A patch of protein surface that mixes exposed hydrophobic side chains with carboxylates and polar loops poses a double problem: a binder must cover the nonpolar groups while offering partners to the polar ones it removes from water. The target here, a two-component system response regulator from the bacterial candidate phyla, presents such a surface to a 94-residue minibinder. All structures and binding effects described below are computed predictions rather than measurements.

Target sequence: MIATEVKILVVEDENIVAMDIKCMLMKLGYDVLGVVSNGEHAVKQAEIMSPDLILMDIIIKGSIDGIEAACRIRTKFKIPIIFLTAHSDQKTRQRAKMAEPNGYLLKPFHEAELDQVIKLSLGPKAN

Starting binder: QNYADLLSVEVKDDGVEVTFKGRKAEIKPKNKKRFENPREDLDRIAEIVKELVAEAKSEEEVEKYKREAAAYLARIYGESVEEFERRLEEKLNQ

In silico complex, binder last:
């Protein structure tokens, strides 16, 4: 049995953070399809690359934030989304819940936490 | 409906909340010392900075990456950005 690599799109606008996440994912055996730094680009790349999962920072540069980007992606596709979040107020958390994400990951996080949230958010896959 | 639509995971300060088919459970973390090795983290982040700097197109981009890296390490350890700016600069000059 050969496991298919999980293909992940990373949406993060801080370059160092994005590269650190990419390195964690590669070390864990995930296929990083790309790193994008704004919400509009995230929507476009989700369509083009068809990732198995998206790691989406809630707060990113551009005309739409990560929550709005997630909503647009969920309208068109069945791609699991994990929000990357710092401590946020109740209003932001409520907005995030309306996007119905598959998980949340509080920054900063370890590699093991990232792996656990990804696996739980994808659910059972092929053997 | 696939399993991803039935499963939700939320990592919080004091644990992990898992929702499966509308039922919730909490898993409390055992260890709050998640980041204990500043030398290892500094080494890892310094290598990322070196990679980004090698492709930088201006001195402004180089300084931007250094500041981002120091700020990231400061957030991880709850320390001042200035402290990690010094540590990072020393590491990069080796």
């Amino acid at each position: 049995m050969i496991a298919t690599e999980v293909k992940i799109l990373v949406v993060e606008d801080e370059n160092i953070v994005a590269m650190d996440i990419k390195c964690m994912l590669m070390k864990l055996g995930y296929d990083v399809l790309g790193v994008v730094s704004n919400g509009e680009h995230a929507v476009k790349q989700a369509e083009i690359m068809s990732p198995d999962l998206i790691l989406m920072d809630i707060i990113i540069k551009g005309s739409i934030d990560g929550i709005e980007a997630a909503c647009r992606i969920r309208t068109k596709f069945k791609i699991p989304i994990i929000f990357l979040t710092a401590h946020s107020d109740q209003k932001t958390r409520q907005r995030a819940k309306m996007a119905e994400p598959n998980g949340y990951l509080l920054k900063p996080f370890h590699e093991a936490e990232l792996d656990q949230v990804i696996k739980l958010s994808l659910g059972p896959k092929a053997n | 409906q696939n399993y991803a639509d039935l499963l939700s995971v939320e990592v919080k300060d004091d644990g992990v909340e898992v929702t499966f088919k509308g039922r919730k459970a909490e898993i409390k973390p055992k260890n709050k010392k998640r980041f204990e090795n500043p030398r290892e983290d500094l080494d890892r982040i310094a290598e990322i900075v070196k990679e980004l700097v090698a492709e930088a197109k201006s001195e402004e981009e180089v300084e931007k990456y250094k500041r981002e890296a120091a700020a990231y390490l400061a957030r991880i350890y709850g320390e001042s950005v200035e402290e990690f700016e010094r540590r990072l600069e020393e590491k990069l000059n080796q």

Initially, two binder helices meet the target around I16, D20 and P108, while a binder strand pairs with the target backbone at N102 and Y104. Each candidate derives from the best design so far, the parent sequence, and is compared with it.

The first candidate, D13N with Y65N and R75I, ranks far lower. In the parent sequence, binder helix 2 rests Y65 against target N15 and pairs R75 with target E14, whereas loop residue D13 only grazes target L106. Isoleucine cannot keep that salt bridge, but no reliable complex is predicted, so the cause remains uncertain.

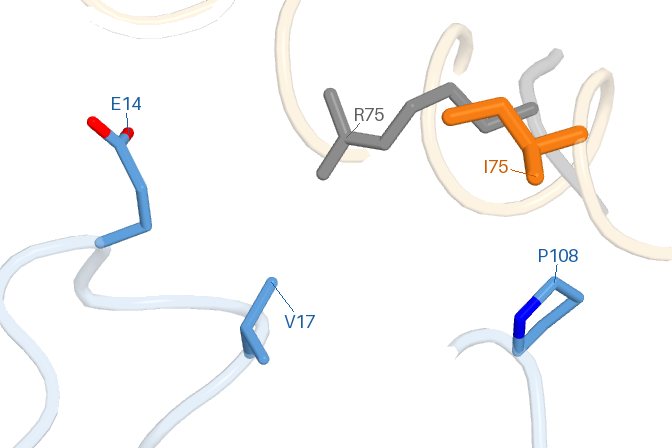
R75I near target E14, V17 and P108, with the old side chain gray, the new one orange and target residues blue. These views use one predicted model apiece and draw its polar contacts as dashes; some don't hold up in repeat predictions, and the text doesn't count them.

Combining E10D, K12R and R44E scores far below the parent sequence and leaves the binder's placement unresolved. On the strand, E10 originally touches target Y104 and K12 has no stable partner. In helix 1, R44 forms a salt bridge with target D20, so glutamate plausibly turns attraction into repulsion.

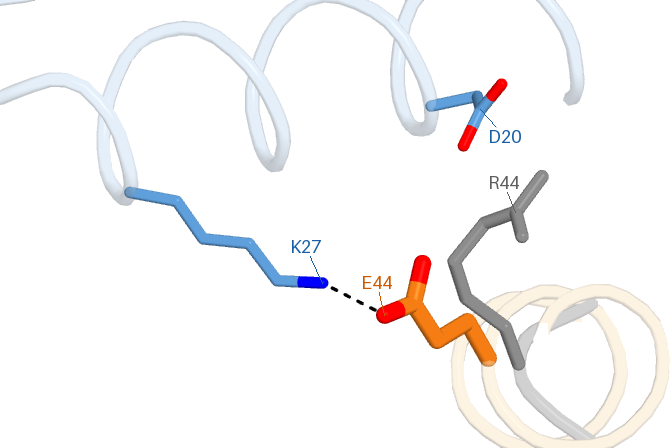
R44E beside target D20 and K27.

Y65F with Y72W is predicted to weaken binding greatly. Both helix 2 positions lose a hydroxyl, and Y72 ordinarily hydrogen-bonds to target D20 while covering I16 and V17. Tryptophan may fit poorly there, although no dependable structure tests this.

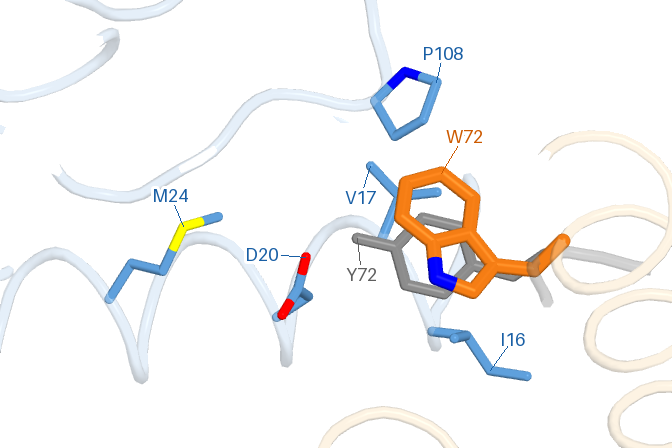
Y72W among target I16, V17, D20, M24 and P108.

The pair R44L and Y72H ranks far lower, again without a trustworthy complex. It replaces both polar partners of target D20, which may leave that carboxylate unsatisfied.

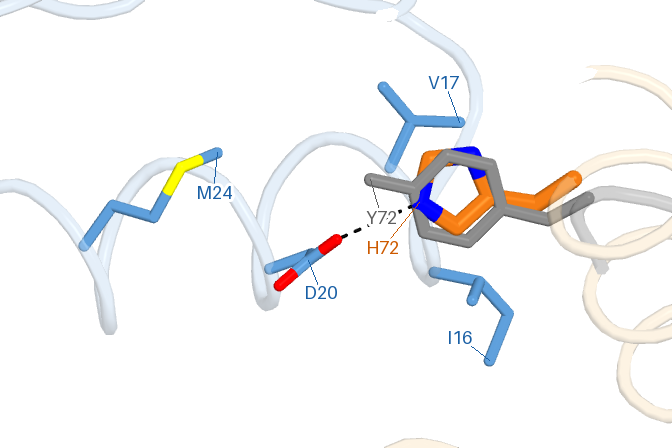
Y72H with target I16, V17, D20 and M24.

With S8R and R44K, the binder is much less likely to bind, by the model, and has no settled orientation. Strand residue S8 merely skirts target P101 and N102. Lysine retains the charge at 44, so either arginine's geometry matters to target D20, or the bulkier residue at 8 interferes, or both.

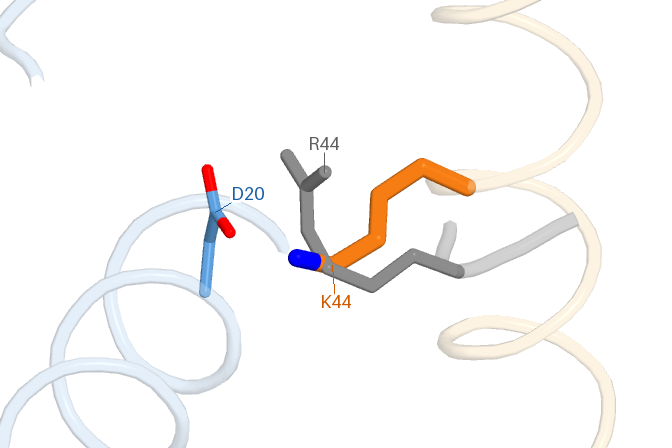
R44K opposite target D20.

Y3D, R34Y and R75E together score far below the parent sequence. Binder Y3 starts against target G123 and P124, while R34 and R75 pair with target E113 and E14, respectively. Losing two cations near these acids is a reasonable explanation, but the new contacts cannot be assigned.

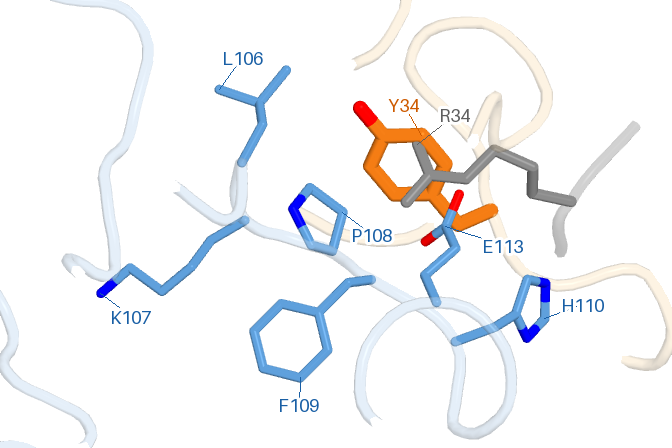
R34Y, overlaid on the earlier pose, near target P108, H110 and E113.

A candidate carrying A4T, S8Y and R75K ranks lower. Beforehand, loop residue A4 hydrogen-bonds through its backbone to target N102, which S8 also approaches. Added bulk there, or lysine's shorter reach toward target E14, could be responsible; the predicted arrangement is too uncertain to say.

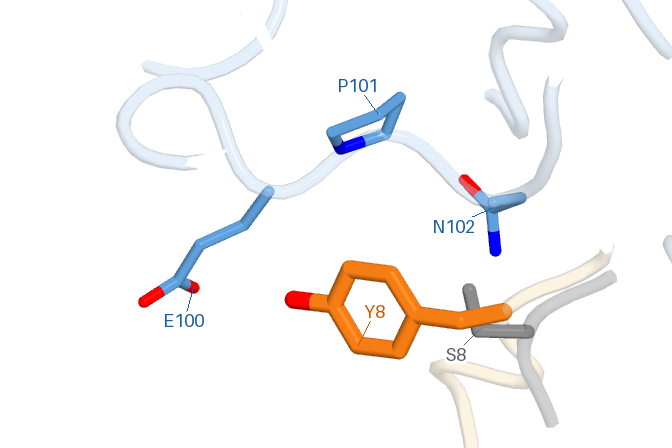
S8Y alongside target E100, P101 and N102.

A4M, S8Q and F35H are jointly predicted to weaken binding. In helix 1, F35 lies across target P108, F109 and H110, whereas histidine only brushes H110. Position 4 loses its backbone hydrogen bond, and Q8 finds no lasting partner. The binder shifts, gaining contacts with target N102 and Y104 that apparently do not compensate.

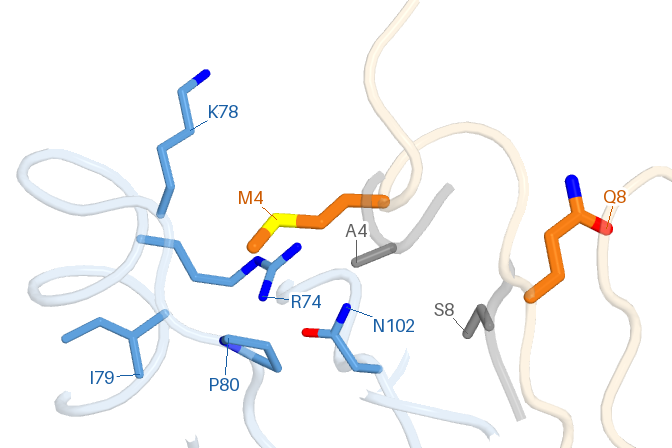
A4M and S8Q near target R74, P80 and N102, with the old binder overlaid on the new pose.

P38F with K64E ranks far higher and becomes the parent sequence. Proline 38 in helix 1 has no consistent contact, but phenylalanine settles against target P108 and H110, whose rings suit an aromatic neighbor. Position 64 in helix 2 gives up a marginal contact with target N15.

As the binder repositions, R34 loses its hydrogen bonds and salt bridge, D41 hydrogen-bonds to target H110, and R44 and V49 reach target M24 and I16. Aromatic packing and removal of a helical proline are attractive explanations, although neither mutation is tested alone.

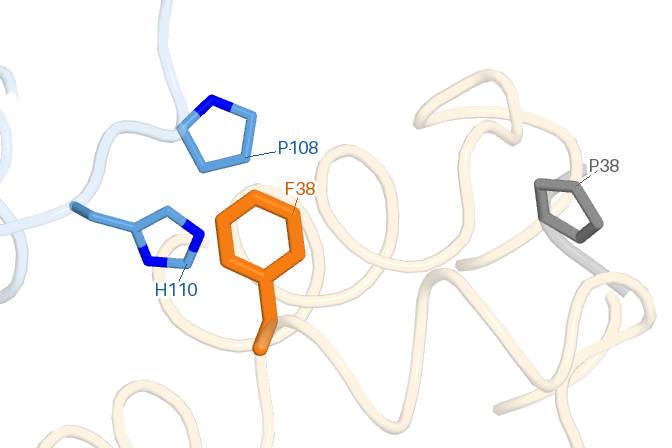
P38F at target P108 and H110, with the old binder overlaid on the new pose.

N37E plus D41E scores about level with the new parent sequence. Both helix 1 positions hydrogen-bond to target H110 before and after, suggesting that this histidine accepts partners of different lengths. The pair is not retained.

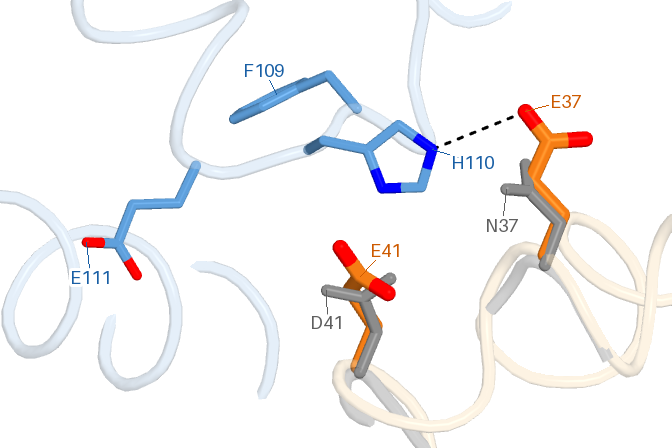
D41E and N37E around target F109, H110 and E111.

D41A and L52M leave the ranking essentially unchanged and are also set aside. Alanine forfeits the bond to target H110, and methionine, further along helix 1, keeps target N15 and I16 but not M19. Binder I45 and V49 lose contacts while Y72 engages target I16, V17 and D20, perhaps balancing the losses.

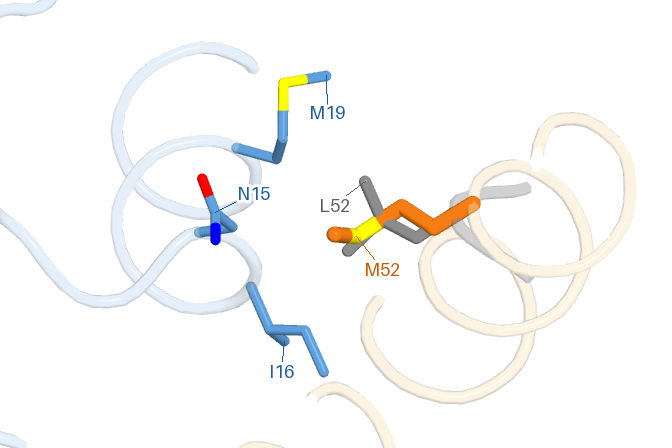
L52M beside target N15, I16 and M19.

Introducing I48N and L52N makes binding much less likely, by the model. The original side chains together cover target N15, I16, M19 and D20; the asparagines retain only M19 and I16, respectively. Small amides are probably poor covers for this hydrophobic patch, and binder E68 also loses a hydrogen bond to target N15.

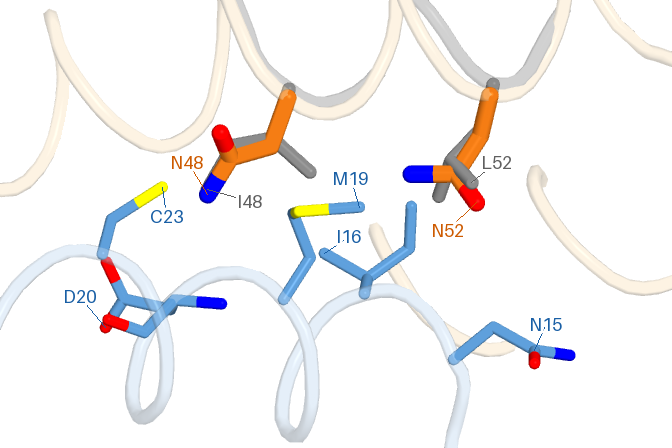
I48N and L52N facing target N15, I16, M19 and D20.

The combination D41E, I45L and Y72Q scores above the parent sequence, and all three mutations are carried forward. E41 preserves the hydrogen bond to target H110, L45 in helix 1 touches target I16 but no longer D20, and Q72 remains as peripheral as the tyrosine it replaces. These contacts do not explain the gain.

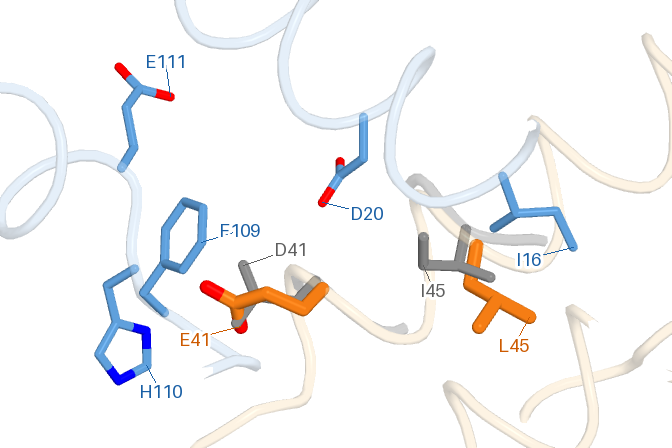
D41E and I45L with target I16, D20 and H110.

E51Q, E68T and A71S rank far below this updated parent sequence. From helix 2, E68 hydrogen-bonds to target N15 and to the backbone of N15 and I16. Threonine stays in contact but makes none of these bonds, probably because it is too short. Binder Q51 meets target M19 more fully and S71 loses a faint contact with target E14, leaving position 68 the likeliest cause.

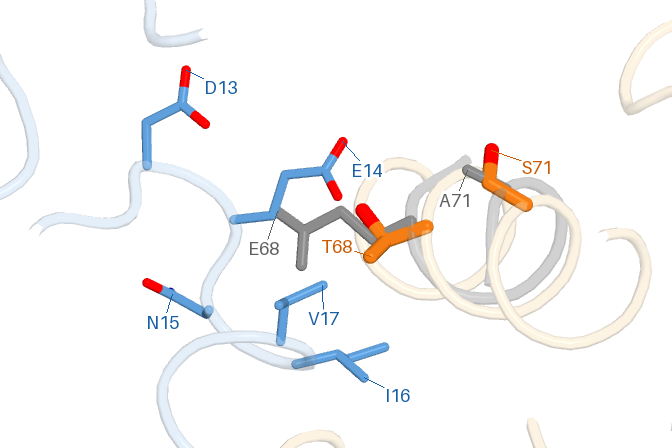
E68T and A71S near target E14, N15 and I16.

N37Q with R75N is predicted to weaken binding. Glutamine loses the hydrogen bond to target H110, and asparagine loses both the salt bridge to target E14 and the contact with K107. Removing a like charge near K107 and recruiting binder R67 to target E14 seem insufficient in return.

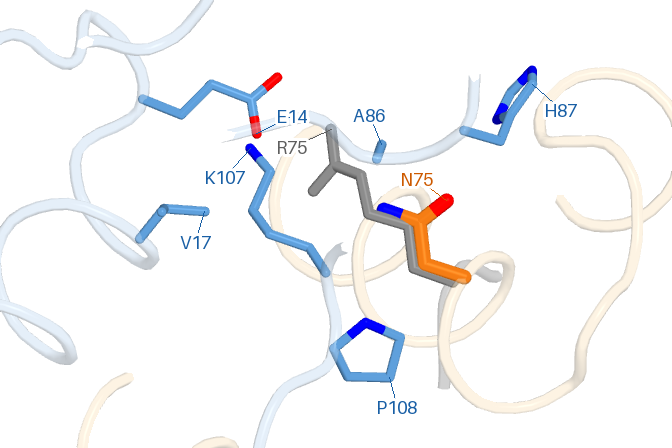
R75N among target E14, A86, H87, K107 and P108.

The candidate bearing L52M and E68Y scores far below the parent sequence and yields no credible complex. L52M was tolerated earlier in another combination, so suspicion falls on tyrosine, which is unlikely to reproduce the carboxylate's hydrogen bonds to target N15 and I16.

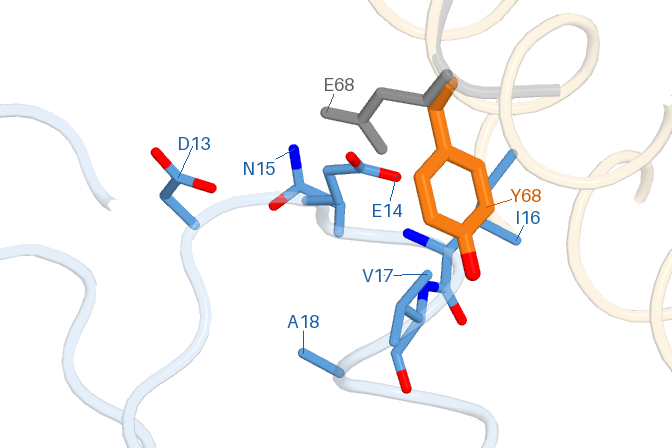
E68Y, overlaid on the earlier pose, near target E14, N15 and I16.

The best design overall carries P38F, D41E, I45L, K64E and Y72Q. It ranks far higher than the starting binder, and its interface is predicted with confidence.

Final binder: QNYADLLSVEVKDDGVEVTFKGRKAEIKPKNKKRFENFREELDRLAEIVKELVAEAKSEEEVEEYKREAAAQLARIYGESVEEFERRLEEKLNQ

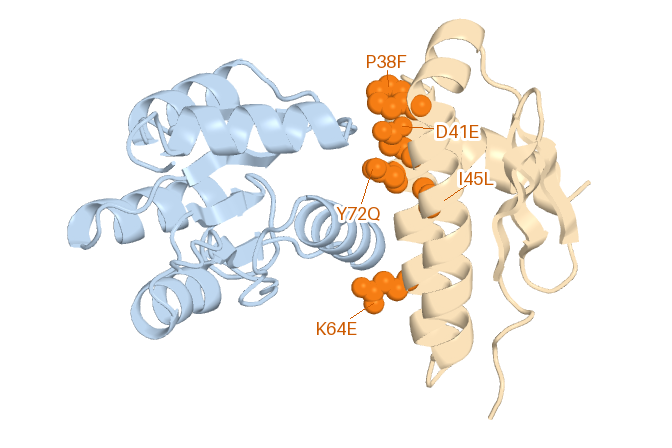
The final complex, with the target pale blue, the binder pale orange and side chains that differ from the start as orange spheres.

The predictions favor two helices that combine hydrophobic cover with well-placed polar partners. Aliphatic residues at binder 45, 48 and 52 shield the patch around target I16 and M19, while aromatic F38 meets target P108 and H110, with binder I76 also against P108. Around them, the preferred arrangement has glutamate at 68 for the target N15 and I16 backbone, arginines at 44 and 75 for target D20 and E14, and hydrogen-bonding residues at 37 and 41 for target H110, with 41 appearing tolerant. Because mutations are tested in groups, these preferences remain inferences. They argue against small polar residues at 48 and 52, short or aromatic replacements at 68, and removing or reversing the positive charges that face the target's acids.